# Minibinder variants against a halobacterial PIN domain protein

The target is a putative nucleic acid-binding protein from Halobacteria that contains a PIN domain.

Target sequence: MTDSTVDFHPLFVDTGPLYARFDSADRHHDRTVSVLSRIREGSLRYRPLYTSRYVLGELTRLLLYNIGHTAASTALSTIRNSDLFVVLSDEQRSFQAACETFARYDDQAISLVDHLSAALAETHDIDHVFSFDCDFDTLGYVRVPDAHS

Starting binder sequence: FDEHALEDAANQLRKFFKRLKKRLKKIENEEFKEEKLEMIEEFEKQLEEDLSIDEKVYLFMEIAREFDKTIEKLREIEKEEEGEGGEEQ

Structure prediction before any mutation:
């Protein structure tokens, strides 16, 4: 019996899972495929899937460096043309907030891209992040997949 | 990923096939040319198979990996043949 009030949560997808999806040698590949399959099937209630231009920049840099140009180009095209993903562009306020938090958290090794992801997630009321990086726990997000699974 | 995004990715790879074939046909190294044209033909056949989403993404990245390796070697051959002009064995 399907509950029509079932909560679908927006989900911000970080570089790690996106990279793992496209590199079958990545230690997180199988887990990422599993999570994305469950989202596609509806058994994990996440929609829409958000990411950002900065995440895509970071992703394509990693794929280019580790695999090659064709791999990076193919991955970028697949994400950009998918109706499942919404690629957020930065706003002036979000970028400024990210720069401020990056400077303020000078005792943490949290990247500017992660601070920007957090600022964009806050702007769009996204509480859940698909990431293998515990920094998002530190930044106060519900991290997918669950740390205990 | 959705089917239309995967079909767009497949079309991009088909364009890469076309360009790579064109470059391969220009080189004098017949053994490399034949080997790689045959490889491309096999990938073209696999792209036409009825594959699941996950199988398609895997195939696309396999193709991409082999193309990048092929391009690297092809550049070496093109440079060698360009510099020599008419010397061959």
């Amino acid at each position: 019996m399907t509950d029509s009030t079932v909560d679908f949560h927006p989900l911000f997808v970080d570089t790690g899972p996106l990279y793992a999806r496209f590199d079958s040698a990545d230690r997180h590949h199988d887990r990422t495929v599993s999570v994305l399959s469950r989202i596609r099937e509806g058994s994990l209630r996440y929609r829409p899937l958000y990411t950002s231009r900065y995440v895509l920049g970071e992703l394509t840099r990693l794929l280019l460096y580790n695999i090659g140009h064709t791999a990076a180009s193919t991955a970028l095209s697949t994400i950009r043309n998918s109706d499942l993903f919404v690629v957020l562009s930065d706003e002036q306020r979000s970028f400024q907030a990210a720069c401020e938090t990056f400077a303020r958290y000078d005792d943490q090794a949290i990247s500017l891209v992660d601070h920007l992801s957090a600022a964009l997630a806050e702007t769009h009321d996204i509480d859940h992040v698909f990431s293998f990086d515990c920094d998002f726990d530190t930044l106060g997000y519900v991290r997918v997949p669950d740390a205990h699974s | 990923f959705d089917e239309h995004a995967l079909e767009d990715a497949a079309n991009q790879l088909r364009k890469f096939f076309k360009r790579l074939k064109k470059r391969l046909k220009k080189i004098e190294n017949e053994e490399f040319k034949e080997e790689k044209l045959e490889m491309i033909e096999e990938f073209e056949k696999q792209l036409e198979e009825d594959l699941s989403i996950d199988e398609k993404v895997y195939l696309f990245m396999e193709i991409a990996r082999e193309f990048d390796k092929t391009i690297e070697k092809l550049r070496e051959i093109e440079k060698e043949e360009e510099g020599e002009g008419g010397e061959e064995q």

All structures and outcomes described here are computed, and none rests on a binding measurement.

## The surface around target Arg21

The first mutant carries D54E in helix 3 of the binder, where Asp54 forms salt bridges with target Arg21 and Arg40. The mutation is predicted to destabilize the complex, so the starting sequence remains the working design. The mutant cannot be placed reliably on the target, which leaves the contacts of Glu54 unknown. Glutamate keeps the charge but adds a methylene group, suggesting that the position of the carboxylate matters to these arginines.

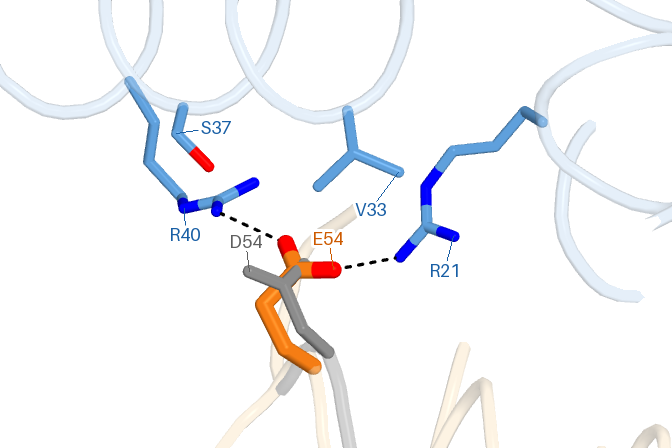
D54E near target Arg21, Val33, Ser37 and Arg40, with the old side chain in gray, the new one in orange and target residues in blue. The close-ups each come from a single predicted structure, whose polar contacts are dashed; only those that persist from model to model count as bonds in the text.

The next mutant combines F1N and A64V. Phe1, in the binder's N-terminal loop, lies against target Arg21, Phe22, Thr78, Ile79 and Phe85, while Ala64 in helix 3 touches target Thr70 and Ala71. The result is a predicted loss, and neither mutation is kept. No dependable binding geometry emerges. A small polar amide is probably a poor substitute for a phenyl ring in a largely hydrophobic pocket, and valine may crowd the close approach at position 64, but the two effects cannot be separated.

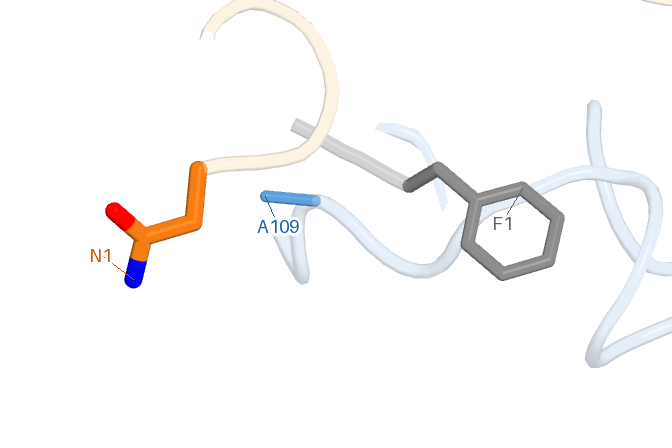
F1N with target Ala109, the old binder superimposed on the new pose.

F1W changes only the ring that sits among target Phe22, Ile79, Phe85 and their neighbours. It is predicted to destabilize the complex, and Phe1 stays. The model is again too uncertain to assign new contacts. Since tryptophan is also aromatic and hydrophobic, the likely difficulty is that its larger indole does not match the shape of the pocket.

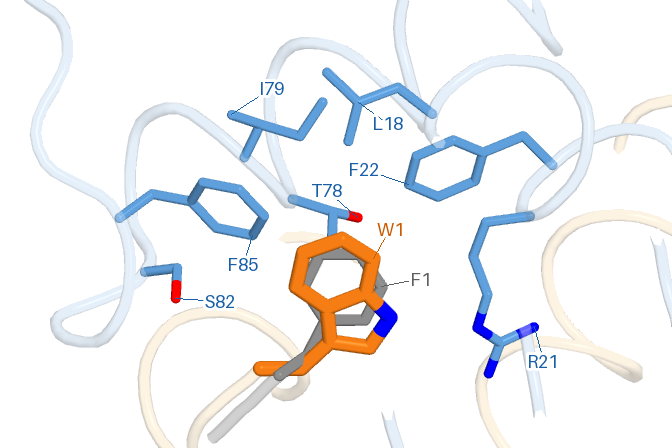
F1W among target Leu18, Arg21, Phe22, Thr78, Ile79, Ser82 and Phe85.

## The contact faces of binder helices 1 and 3

In helix 1, F16L replaces a phenylalanine that rests on target Thr70. This gives a predicted gain, and the mutant becomes the working design. Leu16 only grazes Thr70, and binder Gln12 loses its hydrogen bond to target Ser73, so the contacts do not explain the improvement. One possibility is that a smaller aliphatic side chain lets the binder's helices settle more comfortably over this part of the target.

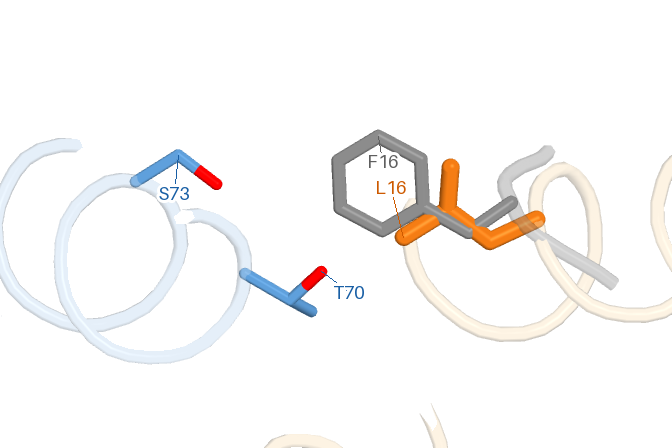
F16L beside target Thr70 and Ser73.

Y58D and F67I are made together in helix 3, where Tyr58 touches target Ser24 and Phe67 touches target Thr70. The pair is predicted to stabilize the complex, and both mutations join F16L in the working design. Asp58 forms a salt bridge with target Arg21, while binder Ile67 maintains the contact with Thr70. Elsewhere, binder Leu16 now sits against Thr70, and binder Asp54 adds a backbone hydrogen bond to Arg21 and a contact with target Val33. Another carboxylate beside the arginine is a plausible source of the gain, although neither mutation is tested alone.

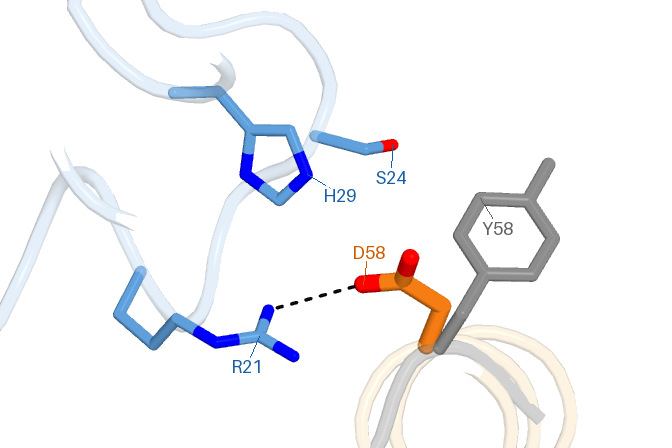
Y58D with target Arg21, Ser24 and His29.

Another double mutant carries L6Y and D58H. Leu6 in helix 1 makes only glancing contact with target Thr78, whereas Asp58 is paired with target Arg21. A large predicted loss follows, and the working design is unchanged. The placement of this mutant is too doubtful for its contacts to be read. Histidine lacks the negative charge needed for the salt bridge, and tyrosine may be too bulky for the space around position 6; either or both could be responsible.

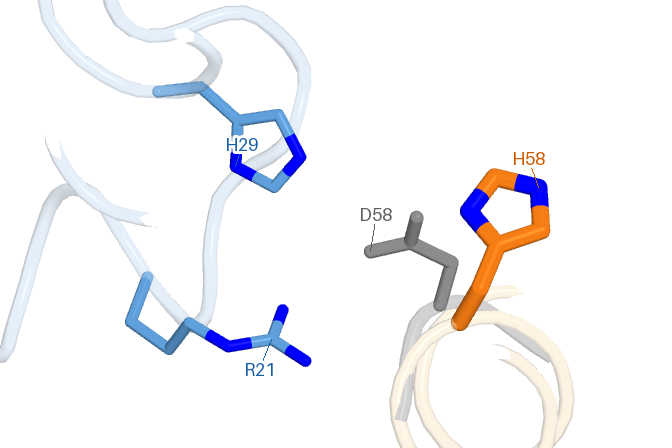
D58H with target Arg21 and His29.

L16S and A64T both alter the binder's surface over target Thr70, which Leu16 touches from helix 1 and Ala64 from helix 3. Ala64 also meets target Ala71. Together the mutations are predicted to destabilize the complex, and both are dropped. Ser16 has no persistent contact with the target. Thr64 keeps the partners of alanine and reaches target Thr74, but binder Met61 loses its own contact with that residue. The cost may come from removing nonpolar surface at position 16, from crowding by a branched side chain at position 64, or from both.

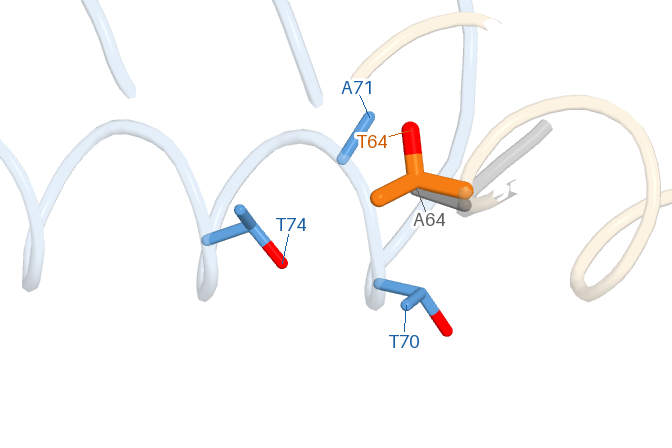
A64T facing target Thr70, Ala71 and Thr74.

L6R puts a long, charged side chain in place of the leucine that brushes target Thr78. The outcome is a predicted loss, so Leu6 is retained. Arg6 finds no lasting partner on the target, although binder Asp2, Ala5 and Asp8 pick up contacts with target Asp83, Thr78 and Asn81, respectively. These additions do not account for the result. Leucine may instead support the binder's own packing, a role that would also be consistent with the predicted loss for the mutant containing L6Y.

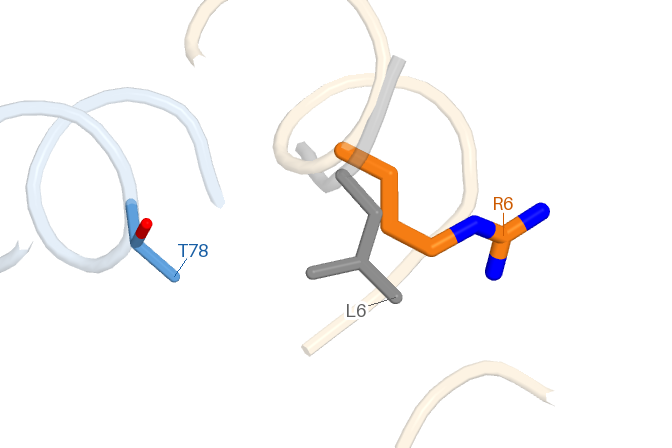
L6R near target Thr78.

## The target helix that begins at His69

D68Y changes a helix 3 aspartate that lies against target Gly68 and Thr70. In the working design, Asp68 hydrogen-bonds to the backbone of target His69, Thr70 and Ala71 and to the Thr70 side chain. Tyrosine here is predicted to destabilize the complex and is not adopted. It touches Gly68 and His69 but makes none of those hydrogen bonds, and binder Leu16 and Ile67 both lose contact with Thr70. The first turn of a helix exposes backbone NH groups, and aspartate probably caps them in a way that a bulky phenol cannot.

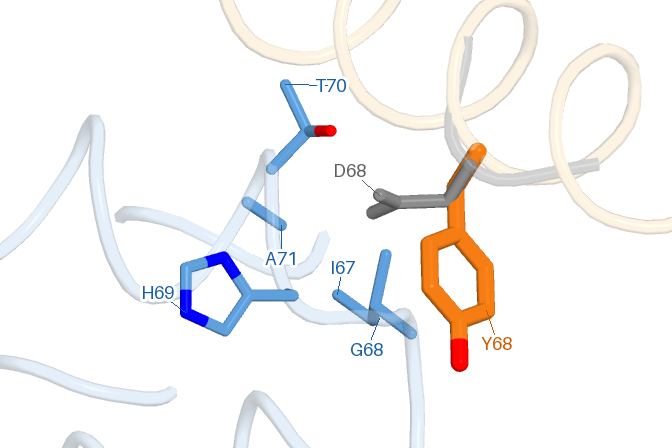
D68Y beside target Ile67, Gly68, His69, Thr70 and Ala71.

D68L exchanges the same aspartate, with its hydrogen bonds to the start of the target helix, for a nonpolar residue of similar shape. This too is a predicted loss, and Asp68 remains. Leu68 touches only target Gly68, and binder Ile67 no longer meets target Thr70. Binder His4, Ala5 and Phe60 gain contacts with target Asp83, Thr78 and Thr74, respectively. Scattered packing of this kind apparently does not repay the cost of taking a hydrogen-bond partner away from the target backbone.

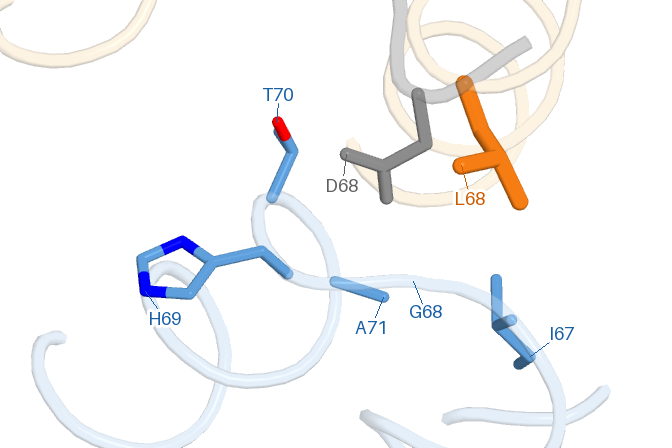
D68L with the target segment from Ile67 to Ala71.

In helix 1, Q12T shortens a glutamine that hydrogen-bonds to target Ser77. The predicted stability of the complex is essentially unchanged, and the working design keeps Gln12. Thr12 makes no consistent contact with the target, which suggests that the bond to Ser77 contributes little. Hydrogen bonds made by flexible side chains often have small net value, because water can satisfy the same groups.

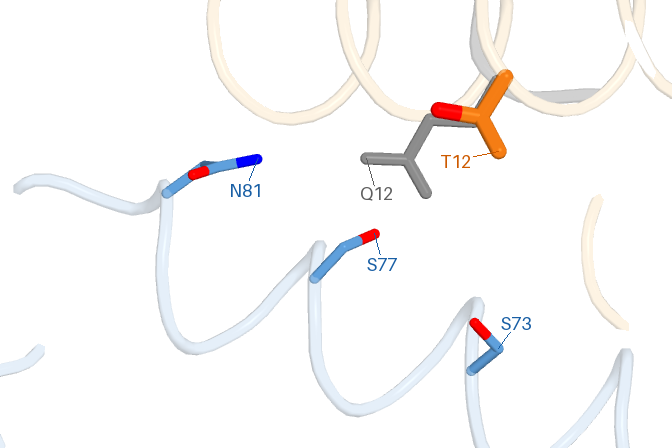
Q12T opposite target Ser73, Ser77 and Asn81.

D68N converts the carboxylate that engages target His69, Thr70 and Ala71 into a neutral amide of nearly the same size. The mutant is predicted to destabilize the complex and is set aside. Asn68 still touches target Gly68 and bonds to both the backbone and side chain of Thr70, but it trades the bonds to His69 and Ala71 for a bond to the backbone of target Ile67. Binder Phe60 gains contact with target Thr74 as binder Met61 loses it, and the binder's own Ile67 parts from Thr70. The site seems to favor a charged group whose oxygens can both accept hydrogen bonds, as expected at the partially positive end of a helix.

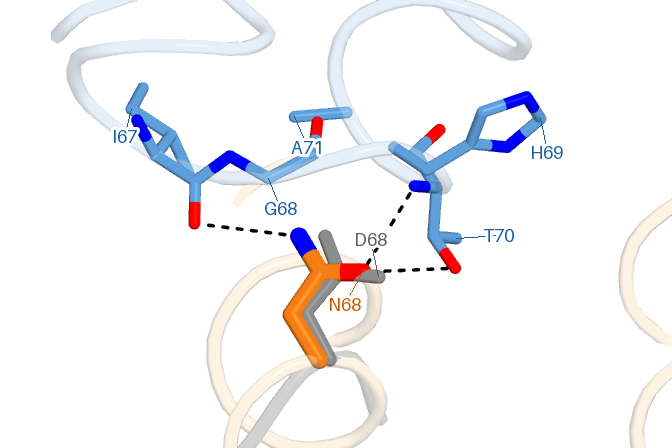
D68N next to target Ile67, Gly68, His69, Thr70 and Ala71.

## The ends and centre of binder helix 3

D54K reverses the charge of Asp54, which forms salt bridges with target Arg21 and Arg40, makes a backbone hydrogen bond to Arg21 and touches target Val33. The predicted loss is large, and aspartate is kept. Lys54 preserves only the contact with Val33. The mutation probably replaces attraction to the arginines with repulsion. Taken with D54E, it indicates that this position favors both a negative charge and a short side chain.

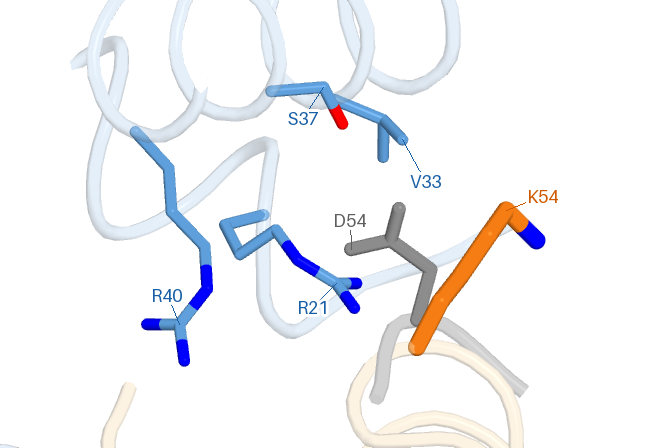
D54K with target Arg21, Val33, Ser37 and Arg40.

D68Q places a longer, neutral amide where aspartate bonds to the first turn of the target helix. The result is a predicted loss, leaving the working design as it is. Gln68 touches target Gly68 but forms no hydrogen bonds with the target. As with asparagine, binder Phe60 replaces Met61 against target Thr74, and binder Ile67 loses target Thr70. Glutamine appears to have neither the charge nor the geometry for the cap. All the replacements at position 68 break the contact between binder Ile67 and Thr70, so aspartate may also help to position its neighbour.

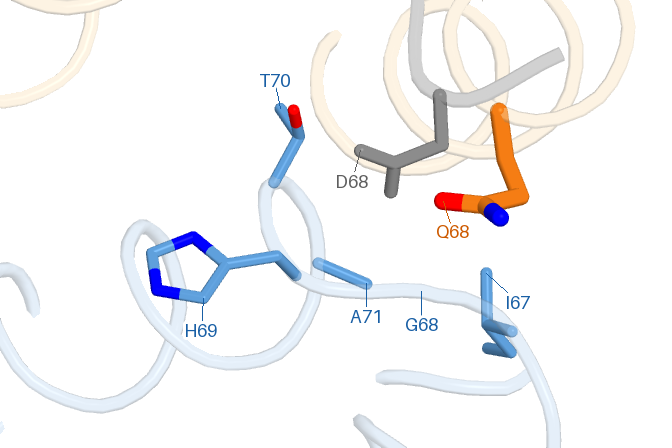
D68Q beside target residues Ile67 through Ala71.

M61F alters the middle of helix 3, where methionine nestles against target Phe22, Ala71 and Thr74. Phenylalanine is predicted to destabilize the complex, so Met61 stays. The ring keeps those partners and adds target Ala75, but binder Phe1 loses its contact with target Ile79. A rigid ring may disturb the fit of the adjacent pocket, whereas flexible methionine can adapt to the available space.

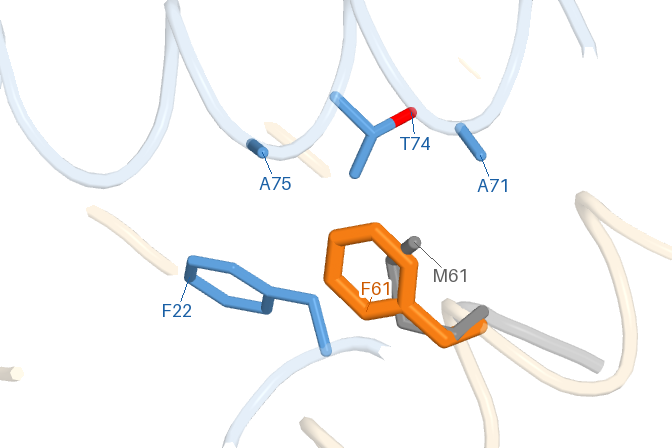
M61F among target Phe22, Ala71, Thr74 and Ala75.

F60L changes the adjacent binder residue, a phenylalanine in only marginal contact with target Thr74. It brings a predicted gain and enters the working design. Leu60 is similarly marginal against Thr74, so direct contacts offer no explanation. The smaller side chain may ease packing within the binder, though this is conjecture.

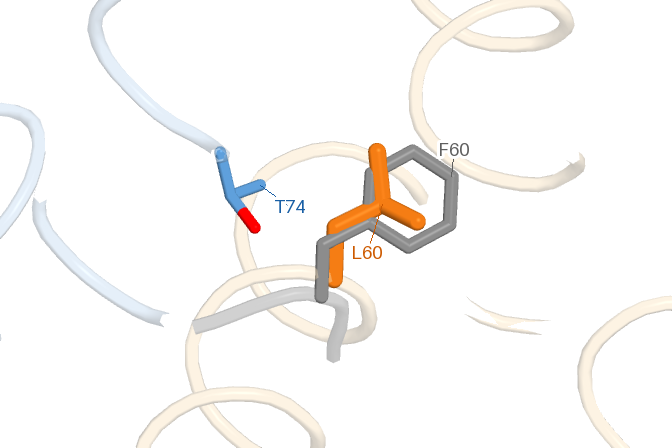
F60L near target Thr74.

## The complete interface

The best design carries F16L, Y58D, F60L and F67I. It shows a large predicted gain over the starting binder, and its interface is modelled with confidence.

Final binder sequence: FDEHALEDAANQLRKLFKRLKKRLKKIENEEFKEEKLEMIEEFEKQLEEDLSIDEKVDLLMEIAREIDKTIEKLREIEKEEEGEGGEEQ

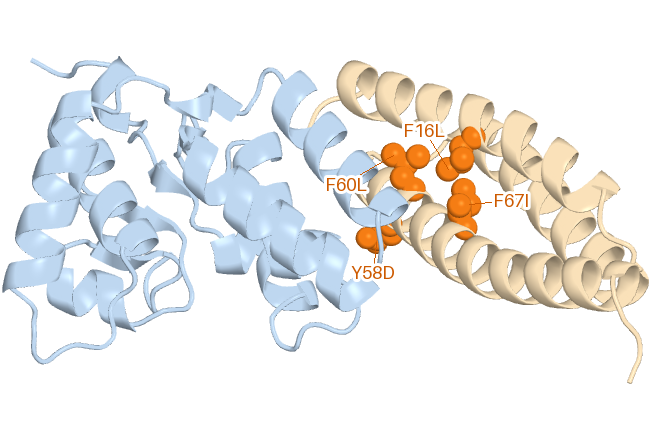
The whole final complex, with the target in pale blue, the binder in pale orange and the side chains that differ from the start as orange spheres.

The predictions favor a binder with short acidic side chains at both ends of the helix 3 contact face. Asp54 pairs with target Arg21 and Arg40, and Asp68 bonds to target Thr70 and Ala71 at the start of a helix. Even close relatives, glutamate at 54 and asparagine at 68, give predicted losses. Asp58 adds a salt bridge to Arg21, although its benefit is seen only together with F67I. Binder Arg65 pairs with target Asp23 but is not varied.

In the nonpolar part of the interface, the predictions favor fit over bulk: phenylalanine at binder position 1 in the pocket lined by target Phe22, Ile79 and Phe85, flexible methionine at 61, and leucine in preference to phenylalanine at 16 and 60. Leucine at 6 is worth keeping, as is alanine at 64, though the evidence for the latter comes only from double mutants. Position 12 tolerates the loss of its hydrogen bond. The changes to avoid, on these predictions, are a positive charge at 54, removal of the carboxylate at 68, and larger aromatic side chains at 1 or 61.